The surface this nanobody covers on its target, a monooxygenase from Paracoccus, consists of an alanine-rich helical stretch and a neighbouring strand. CDR3 runs alongside the strand, while the other loops and part of the framework lie against the helix.

Target: MQLIVRYTHADPATFRTAFDADAEDRGRNGLTLLQLWREDDGHSWALFQVGNPKAARDYLKGAAAVFAAQAGVTATDAHFVETV

Starting nanobody: DVQLVESGGGLVQPGGSLRLSCAASGRTESILLIGWFRQAPGKEREFVVAIYRDGSTVDAVSLEGRFTISRDNAKNTVYLQINSLRPEDTAVYYCASYQKTSVSSASYYRHEMYWGQGTLVTVSS

The two are predicted to dock like this:
């Protein structure tokens, strides 16, 4: 199971700094970064391996809010996907 | 959408206490978490405390429990109780909501952050 996330953010440098700082918290919730992409100055994409689906969902509903505030993220679109 | 209005900021002496309020209006049923952040002059915005929909709370470890959140669901209002105020607590305090905007299945999450205008707390002798 993987998680694909599109972040809407105010500033790509602020986003990247906060995103890198959040890596340990994500890792504790079973999210391992596989790829990070910058779409444009207002949007970035991430691909994560999901090691613990329940913990990942709980993170998205809660602790991700603290990350979002620090990163200047105003919206998050997150998709849980399976390999076919 | 949600509108958030903070109140209760002001000038207080060190060792004092203050209670901030955040009134939420609009689509409040979609709020997953609501809480308080602060920004001191020349510093990054930092997390203080938040309350989840289920009533559980989370706070910044560095604040050592001096900050307590509570909620009145009937008024769609959260409160921040600040005790043993210190000069380093001087900041603009922001209320923020983290909420879902649509859920079509267990496989898709869209979340948004909304912010109030902030209320100034000044701690000085």
């Amino acid at each position: 199971m993987q998680l694909i996330v599109r972040y809407t953010h105010a500033d790509p440098a602020t986003f990247r700094t906060a995103f890198d700082a959040d890596a340990e918290d994500r890792g504790r919730n079973g999210l391992t970064l596989l790829q990070l992409w910058r779409e444009d100055d207002g949007h970035s994409w991430a691909l994560f391996q999901v090691g613990n689906p329940k913990a990942a969902r709980d993170y998205l509903k809660g602790a991700a809010a603290v990350f979002a505030a620090q990163a200047g993220v105003t919206a998050t679109d997150a998709h849980f996907v399976e390999t076919v | 959408d949600v509108q958030l209005v903070e109140s209760g900021g002001g000038l207080v002496q060190p060792g004092g206490s203050l209670r901030l309020s955040c009134a939420a209006s609009g689509r409040t049923e979609s709020i997953l978490l609501i809480g308080w952040f602060r920004q001191a002059p020349g510093k990054e915005r930092e997390f203080v405390v938040a309350i989840y929909r289920d009533g559980s709370t989370v706070d910044a470890v560095s604040l050592e429990g001096r900050f307590t959140i509570s909620r009145d669901n009937a008024k769609n209002t959260v409160y921040l109780q600040i005790n043993s105020l210190r000069p380093e607590d001087t900041a603009v305090y922001y209320c923020a909501s983290y909420q879902k905007t649509s859920v079509s299945s267990a496989s898709y999450y869209r979340h948004e952050m909304y912010w109030g205008q902030g209320t100034l707390v000044t701690v000085s002798s």

Every structure and binding effect here is a computed estimate, and none has been measured. Numbering is sequential along each chain rather than following an antibody scheme. Each design mutates the parent sequence, meaning the best one so far, and is compared with it. Mutations are always in the binder.

## Design 1: positions 58 and 100

V58→I in CDR2 and K100→E in CDR3 replace residues with no steady hold on the target. The predicted effect on binding is an improvement, and this becomes the parent sequence. I58 makes no steady contact either, while E100 grazes the target's K61. Putting a negative charge in place of a positive one near that lysine plausibly helps, though the mutations are not tested separately.

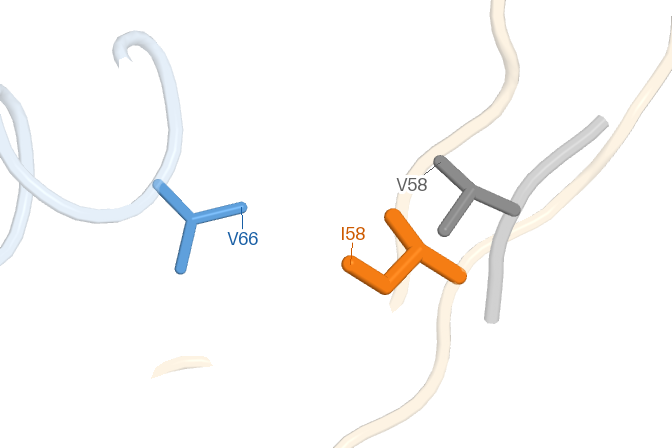
V58→I near target V66, with the old side chain in gray, the new one in orange and the target's residues in blue. These views use one predicted model apiece and draw its polar contacts as dashes; a bond that most other predictions lack is treated as absent in the text.

## Design 2: positions 107 and 111

S107→Y and H111→Q alter CDR3 residues whose backbones pair with target F80 and T76, respectively; H111 also rests on target L60. The mutant should bind less avidly than the parent sequence. Both backbone pairings survive, but Q111 leaves L60, so lost packing may be the cost.

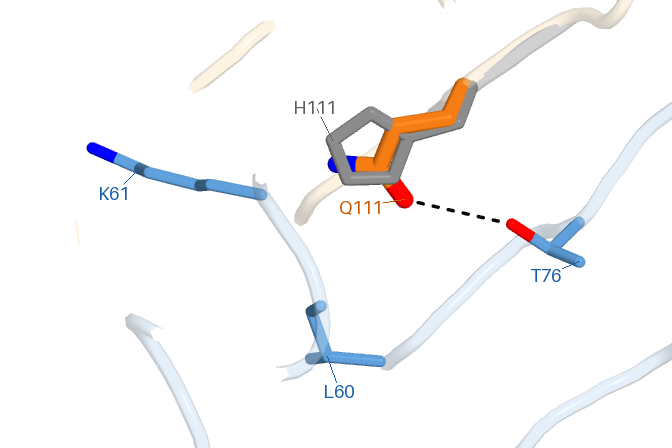
H111→Q with target L60, K61 and T76.

## Design 3: positions 33, 98 and 109

The mutations are L33→Y, Y98→D and Y109→V. In CDR1, L33 touches target A65. Y98 hydrogen-bonds to the target's L60 backbone and lies against K61, A64 and A65, while Y109 hydrogen-bonds to target R57 and covers R57, K61 and F80. The variant is expected to fall far short of the parent sequence. Y33 still meets A65, but D98 loses steady contact and V109 keeps only its backbone bond to target A78. Stripping both rings from the helix probably explains much of the drop.

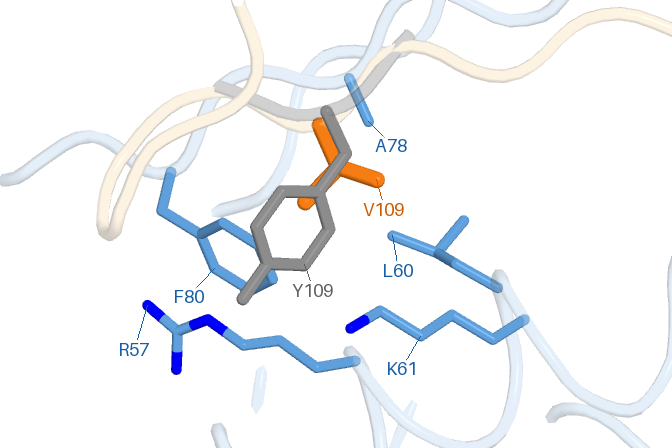
Y109→V with target R57, L60, K61, A78 and F80.

## Design 4: positions 32, 52 and 111

L32→F, Y52→F and H111→G change residues that lean on target K61, G62 and L60, respectively. Modelled binding underperforms the parent sequence by a wide margin. F32 stays on K61 and F52 moves to target V66, but glycine has no side chain to offer L60. The binder's Y98 and Y109 also lose their original hydrogen bonds, suggesting that the disturbance spreads.

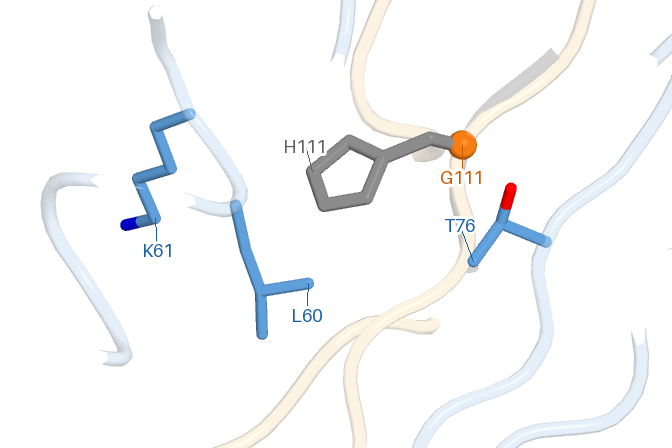
H111→G with target L60, K61 and T76.

## Design 5: positions 98 and 107

Y98→S removes the ring lying along the target helix, and S107→Q changes a residue paired with the target's F80 backbone. This variant is predicted to bind worse. Q107 preserves the pairing, but S98 only brushes target A65, and the binder's H111 slips off L60. Thinner coverage of the helix is a likely cause.

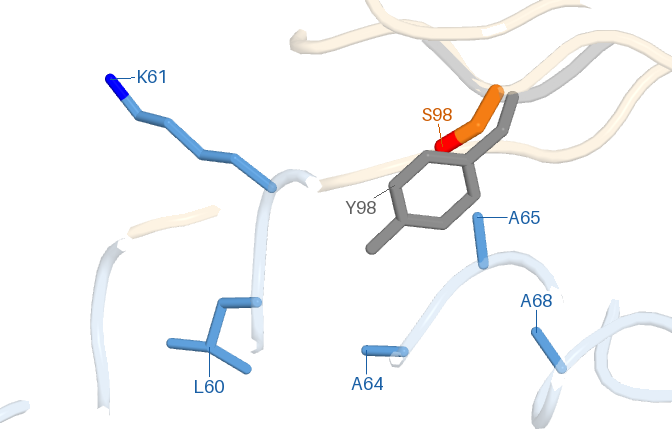
Y98→S with target L60, K61, A64, A65 and A68.

## Design 6: positions 33, 98 and 109

L33→V shortens a side chain on target A65, while Y98→N and Y109→L replace the tyrosines flanking target K61. According to the prediction, binding is about the same, and the parent sequence stays. V33 and N98 both touch A65, and L109 nestles against target L60, K61 and F80. The binder's E100 forms a salt bridge with K61, and its H111 gains contacts with L60 and K61. Together these may offset the missing rings.

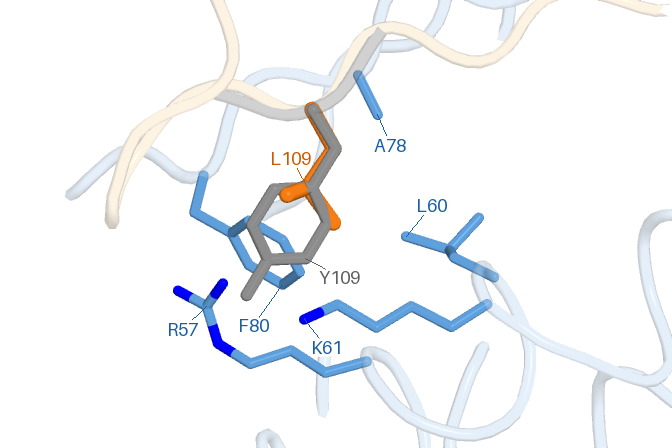
Y109→L with target R57, L60, K61, A78 and F80.

## Design 7: positions 98 and 109

Y98→G and Y109→T remove the tyrosines that hydrogen-bond to target L60 and R57. The computed verdict is an impairment. G98 has no steady contact, and T109 retains only the backbone bond to target A78. Like valine, threonine seems too short to span the gap between K61 and F80 that leucine fills.

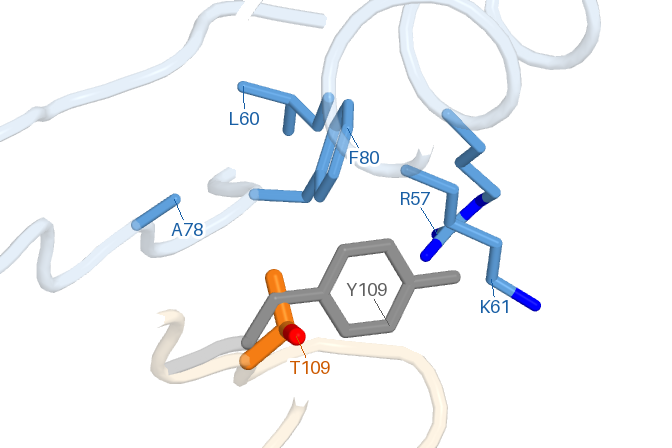
Y109→T with target R57, L60, K61, A78 and F80.

## Design 8: positions 98, 107 and 109

Y98→L and Y109→H again replace the rings around target K61, joined by S107→Y at the backbone pairing with F80. The mutant should bind less avidly than the parent sequence. L98 touches K61 and A65 but cannot hydrogen-bond through its side chain, and H109 reaches F80 without covering R57 or K61. These partial replacements appear insufficient, although Y107, which adds no contact, may share the blame.

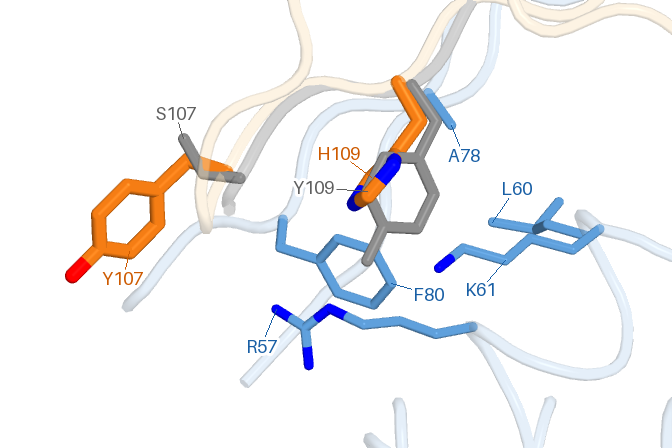
Y109→H and S107→Y with target R57, L60, K61, A78 and F80.

## Design 9: positions 110 and 112

R110→Y removes a salt bridge to target D77, and E112→F replaces a residue that skims target T74 and A75. The variant is expected to roughly equal the parent sequence, which is kept. The binder shifts: Y110 now meets target R57, L60 and K61, F112 lies on A65, and the binder's Y108 lets go of D77. New helix contacts seem to balance losses on the strand.

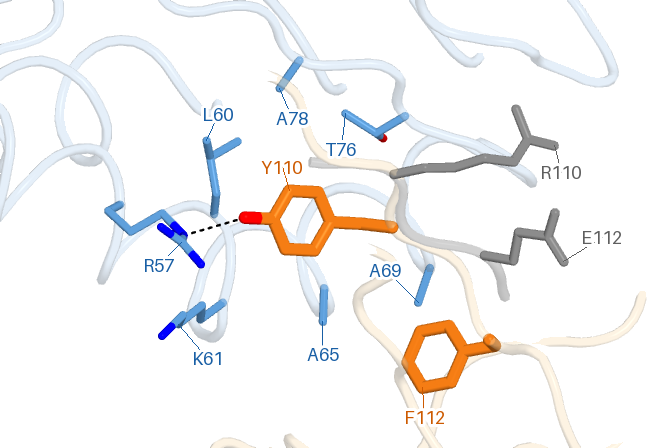
R110→Y and E112→F with target R57, L60, K61, A65, A69 and T76.

## Design 10: positions 107, 111 and 113

S107→V, H111→S and M113→W all affect residues whose backbones pair with the target strand. H111 also touches target L60, and M113 touches A68 and A69. Predicted binding underperforms the parent sequence. The pairings hold and W113 reaches A65 and A69, but S111 abandons L60, and framework residues F47 and W115 lose their helix contacts. A small residue at 111 and crowding at 113 could both contribute.

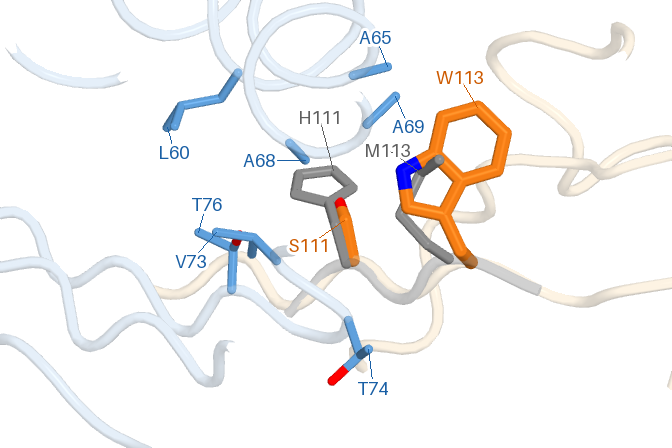
M113→W and H111→S with target L60, A65, A68, A69, T74 and T76.

## Design 11: positions 111 and 113

H111→F changes the ring on target L60, and M113→V shortens the side chain on A68 and A69. This variant is predicted to bind better and becomes the parent sequence. F111 fits against target L60, K61 and T76, and the binder's E100 forms a salt bridge with K61. V113 keeps only its backbone bond to T74. A nonpolar ring between helix and strand is the likelier source of the gain, though neither mutation is isolated.

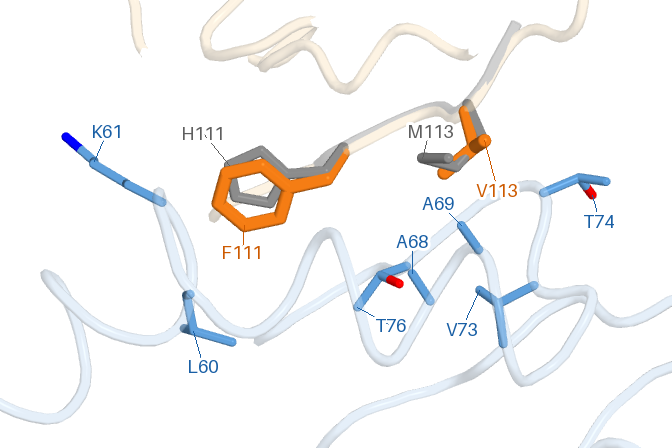
H111→F and M113→V with target L60, K61, A68, A69, T74 and T76.

## Design 12: positions 104, 106 and 108

The mutations are S104→G, A106→P and Y108→G. S104 has no steady contact, the A106 backbone hydrogen-bonds to target R57, and Y108 hydrogen-bonds to D77 while covering D77 and H79. According to the prediction, binding hardly differs, so the parent sequence stays. G104 and P106 make no steady contact, and G108 only skims the strand. The binder's Y98 gains packing on L60, but the contacts do not really explain this tolerance.

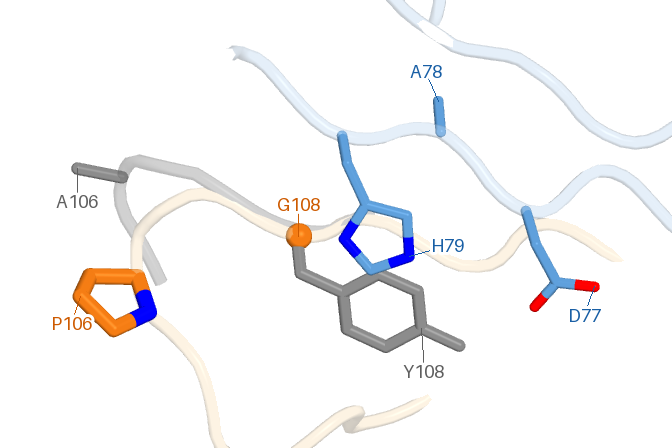
Y108→G and A106→P with target D77, A78 and H79.

## Design 13: positions 29 and 104

E29→S in CDR1 and S104→G in CDR3 change residues without steady target contacts. The modelled result is a wash, and neither is carried forward. The new residues also stay clear of the target, which probably accounts for the lack of effect.

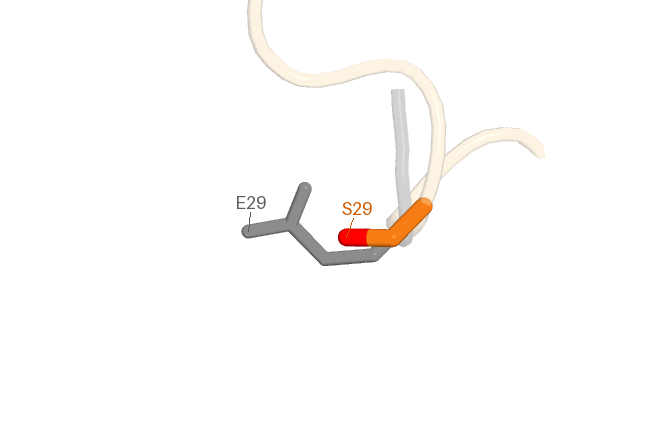
E29→S, with no target residue close enough to be drawn.

## Design 14: positions 110 and 111

R110→Q removes the charge paired with target D77, and F111→L removes the ring against L60, K61 and T76. The mutant should bind far less avidly than the parent sequence. Q110 hydrogen-bonds to D77, while L111 retains only T76. The binder shifts, its Y98 and Y109 lose hydrogen bonds to the helix, and its E44 approaches the like-charged target D11. Weakening adjacent anchors together may unseat the loop.

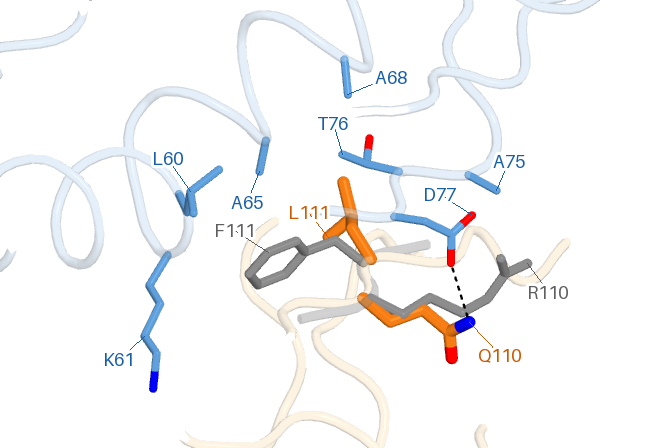
F111→L and R110→Q with target L60, K61, T76 and D77.

## Design 15: positions 98 and 107

Y98→R replaces the ring on target K61 and A65, and S107→V changes the residue paired with F80. The variant is expected to fall short of the parent sequence. V107 keeps its pairing. R98 preserves the hydrogen bond to the target's L60 backbone and touches A64 and A65, but leaves K61. A positive charge may sit poorly beside that lysine, though V107 could also be responsible.

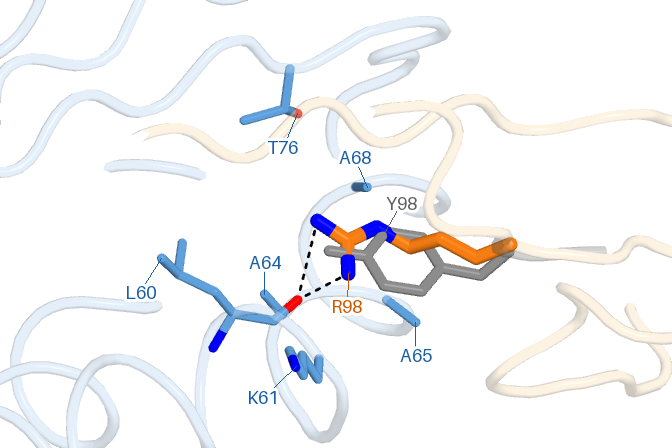
Y98→R with target L60, K61, A64, A65 and A68.

## Design 16: positions 52, 99 and 104

Y52→D removes a ring resting on target G62, while Q99→S and S104→G change residues with no steady contact. Computed binding outperforms the parent sequence, and all three mutations are carried forward. None of the new residues holds the target, but the binder's L33 now meets G62 and its I58 meets V66. Removing the bulky tyrosine may let these neighbours settle onto the helix. S104→G has appeared in two neutral designs, so it seems the least likely cause.

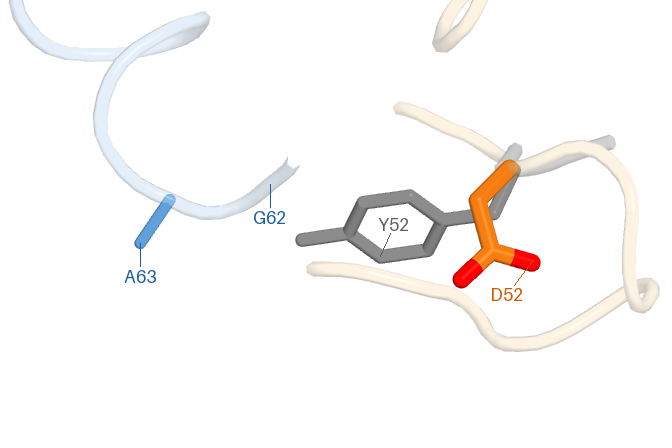
Y52→D with target G62 and A63.

## Design 17: positions 32 and 58

L32→V and I58→A shrink side chains on target K61 and V66, respectively. Binding is predicted to be about equal, and the parent sequence stays. V32 touches K61 and A65, and A58 still reaches V66. Neighbouring contacts rearrange, with the binder's Y98 switching its hydrogen bond from L60 to T76. This edge of the interface appears to accommodate smaller nonpolar residues.

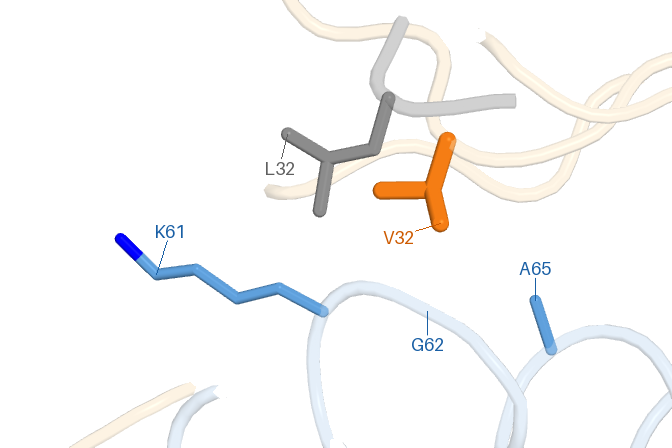
L32→V with target K61, G62 and A65.

## Design 18: positions 98 and 110

Y98→F removes the hydroxyl bonded to the target's L60 backbone, and R110→N removes the salt bridge to D77. According to the prediction, this variant binds far worse. F98 still lies on K61 and A65, and N110 hydrogen-bonds to D77 and the T76 backbone, but the binder's I58 leaves V66. As with glutamine at 110, neutral hydrogen bonds may be a poor substitute for the charge pair, though the missing hydroxyl may matter too.

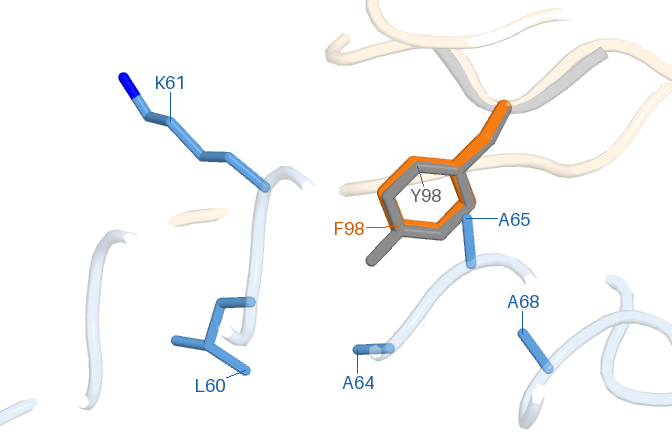
Y98→F with target L60, K61, A64, A65 and A68.

## Design 19: positions 108 and 110

Y108→F and R110→Y change the residues that grip target D77 by a hydrogen bond and a salt bridge. The predicted effect is an impairment, so the parent sequence stays. F108 still covers D77 and H79, and Y110 lies on A75 and D77, but neither makes a polar bond to the aspartate. Since an earlier design tolerates glycine at 108, losing the arginine is the likelier cost, here without the compensating shift of design 9.

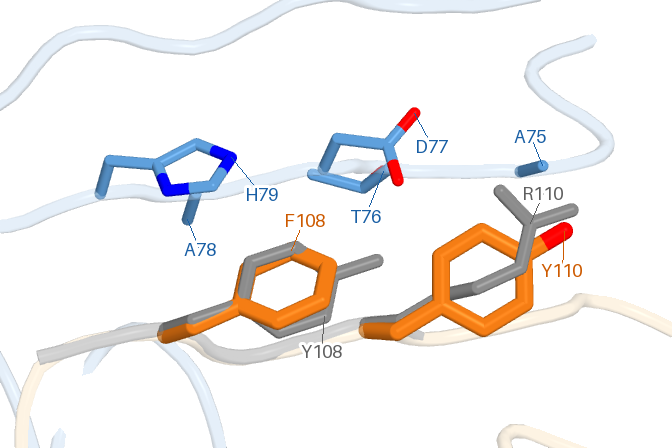
Y108→F and R110→Y with target A75, T76, D77, A78 and H79.

## What the predictions favor

The best sequence is design 16, which carries Y52→D, V58→I, Q99→S, K100→E, S104→G, H111→F and M113→V. It is predicted to bind far better than the starting nanobody, and its modelled interface is confident.

Final nanobody: DVQLVESGGGLVQPGGSLRLSCAASGRTESILLIGWFRQAPGKEREFVVAIDRDGSTIDAVSLEGRFTISRDNAKNTVYLQINSLRPEDTAVYYCASYSETSVGSASYYRFEVYWGQGTLVTVSS

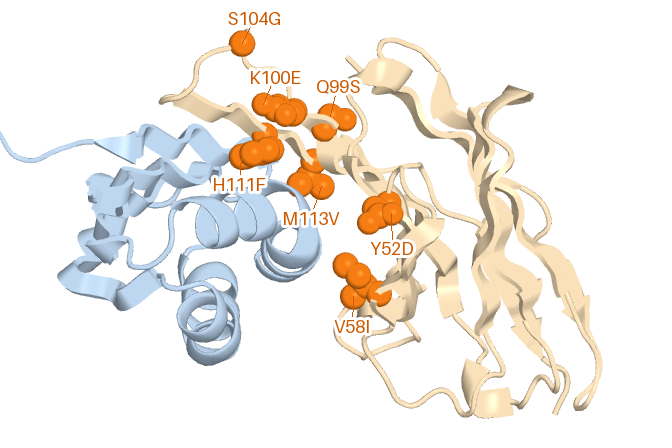
The final complex, with the target in pale blue, the binder in pale orange and side chains that differ from the start as orange spheres.

The predictions favor a CDR3 whose backbone pairs with the target strand through binder positions 107, 109, 111 and 113, and whose side chains cover the adjoining helix. Phenylalanine suits 111, against target L60, K61 and T76. Position 109 prefers a large side chain reaching both K61 and F80, and 98 prefers tyrosine, although one design with L109 and N98 holds level. Charge is best matched to the target, with R110 facing D77 and E100 facing K61. Nonpolar residues at binder positions 32, 33 and 58 cover the helix alongside framework F37, F47 and W115, while rings at 52 and 108 appear dispensable.

The predictions discourage small or polar replacements at 111, short side chains at 109 and neutral amides at 110. Every design that enlarges S107 also fares worse. Because all these mutations come in combinations, each preference remains an inference.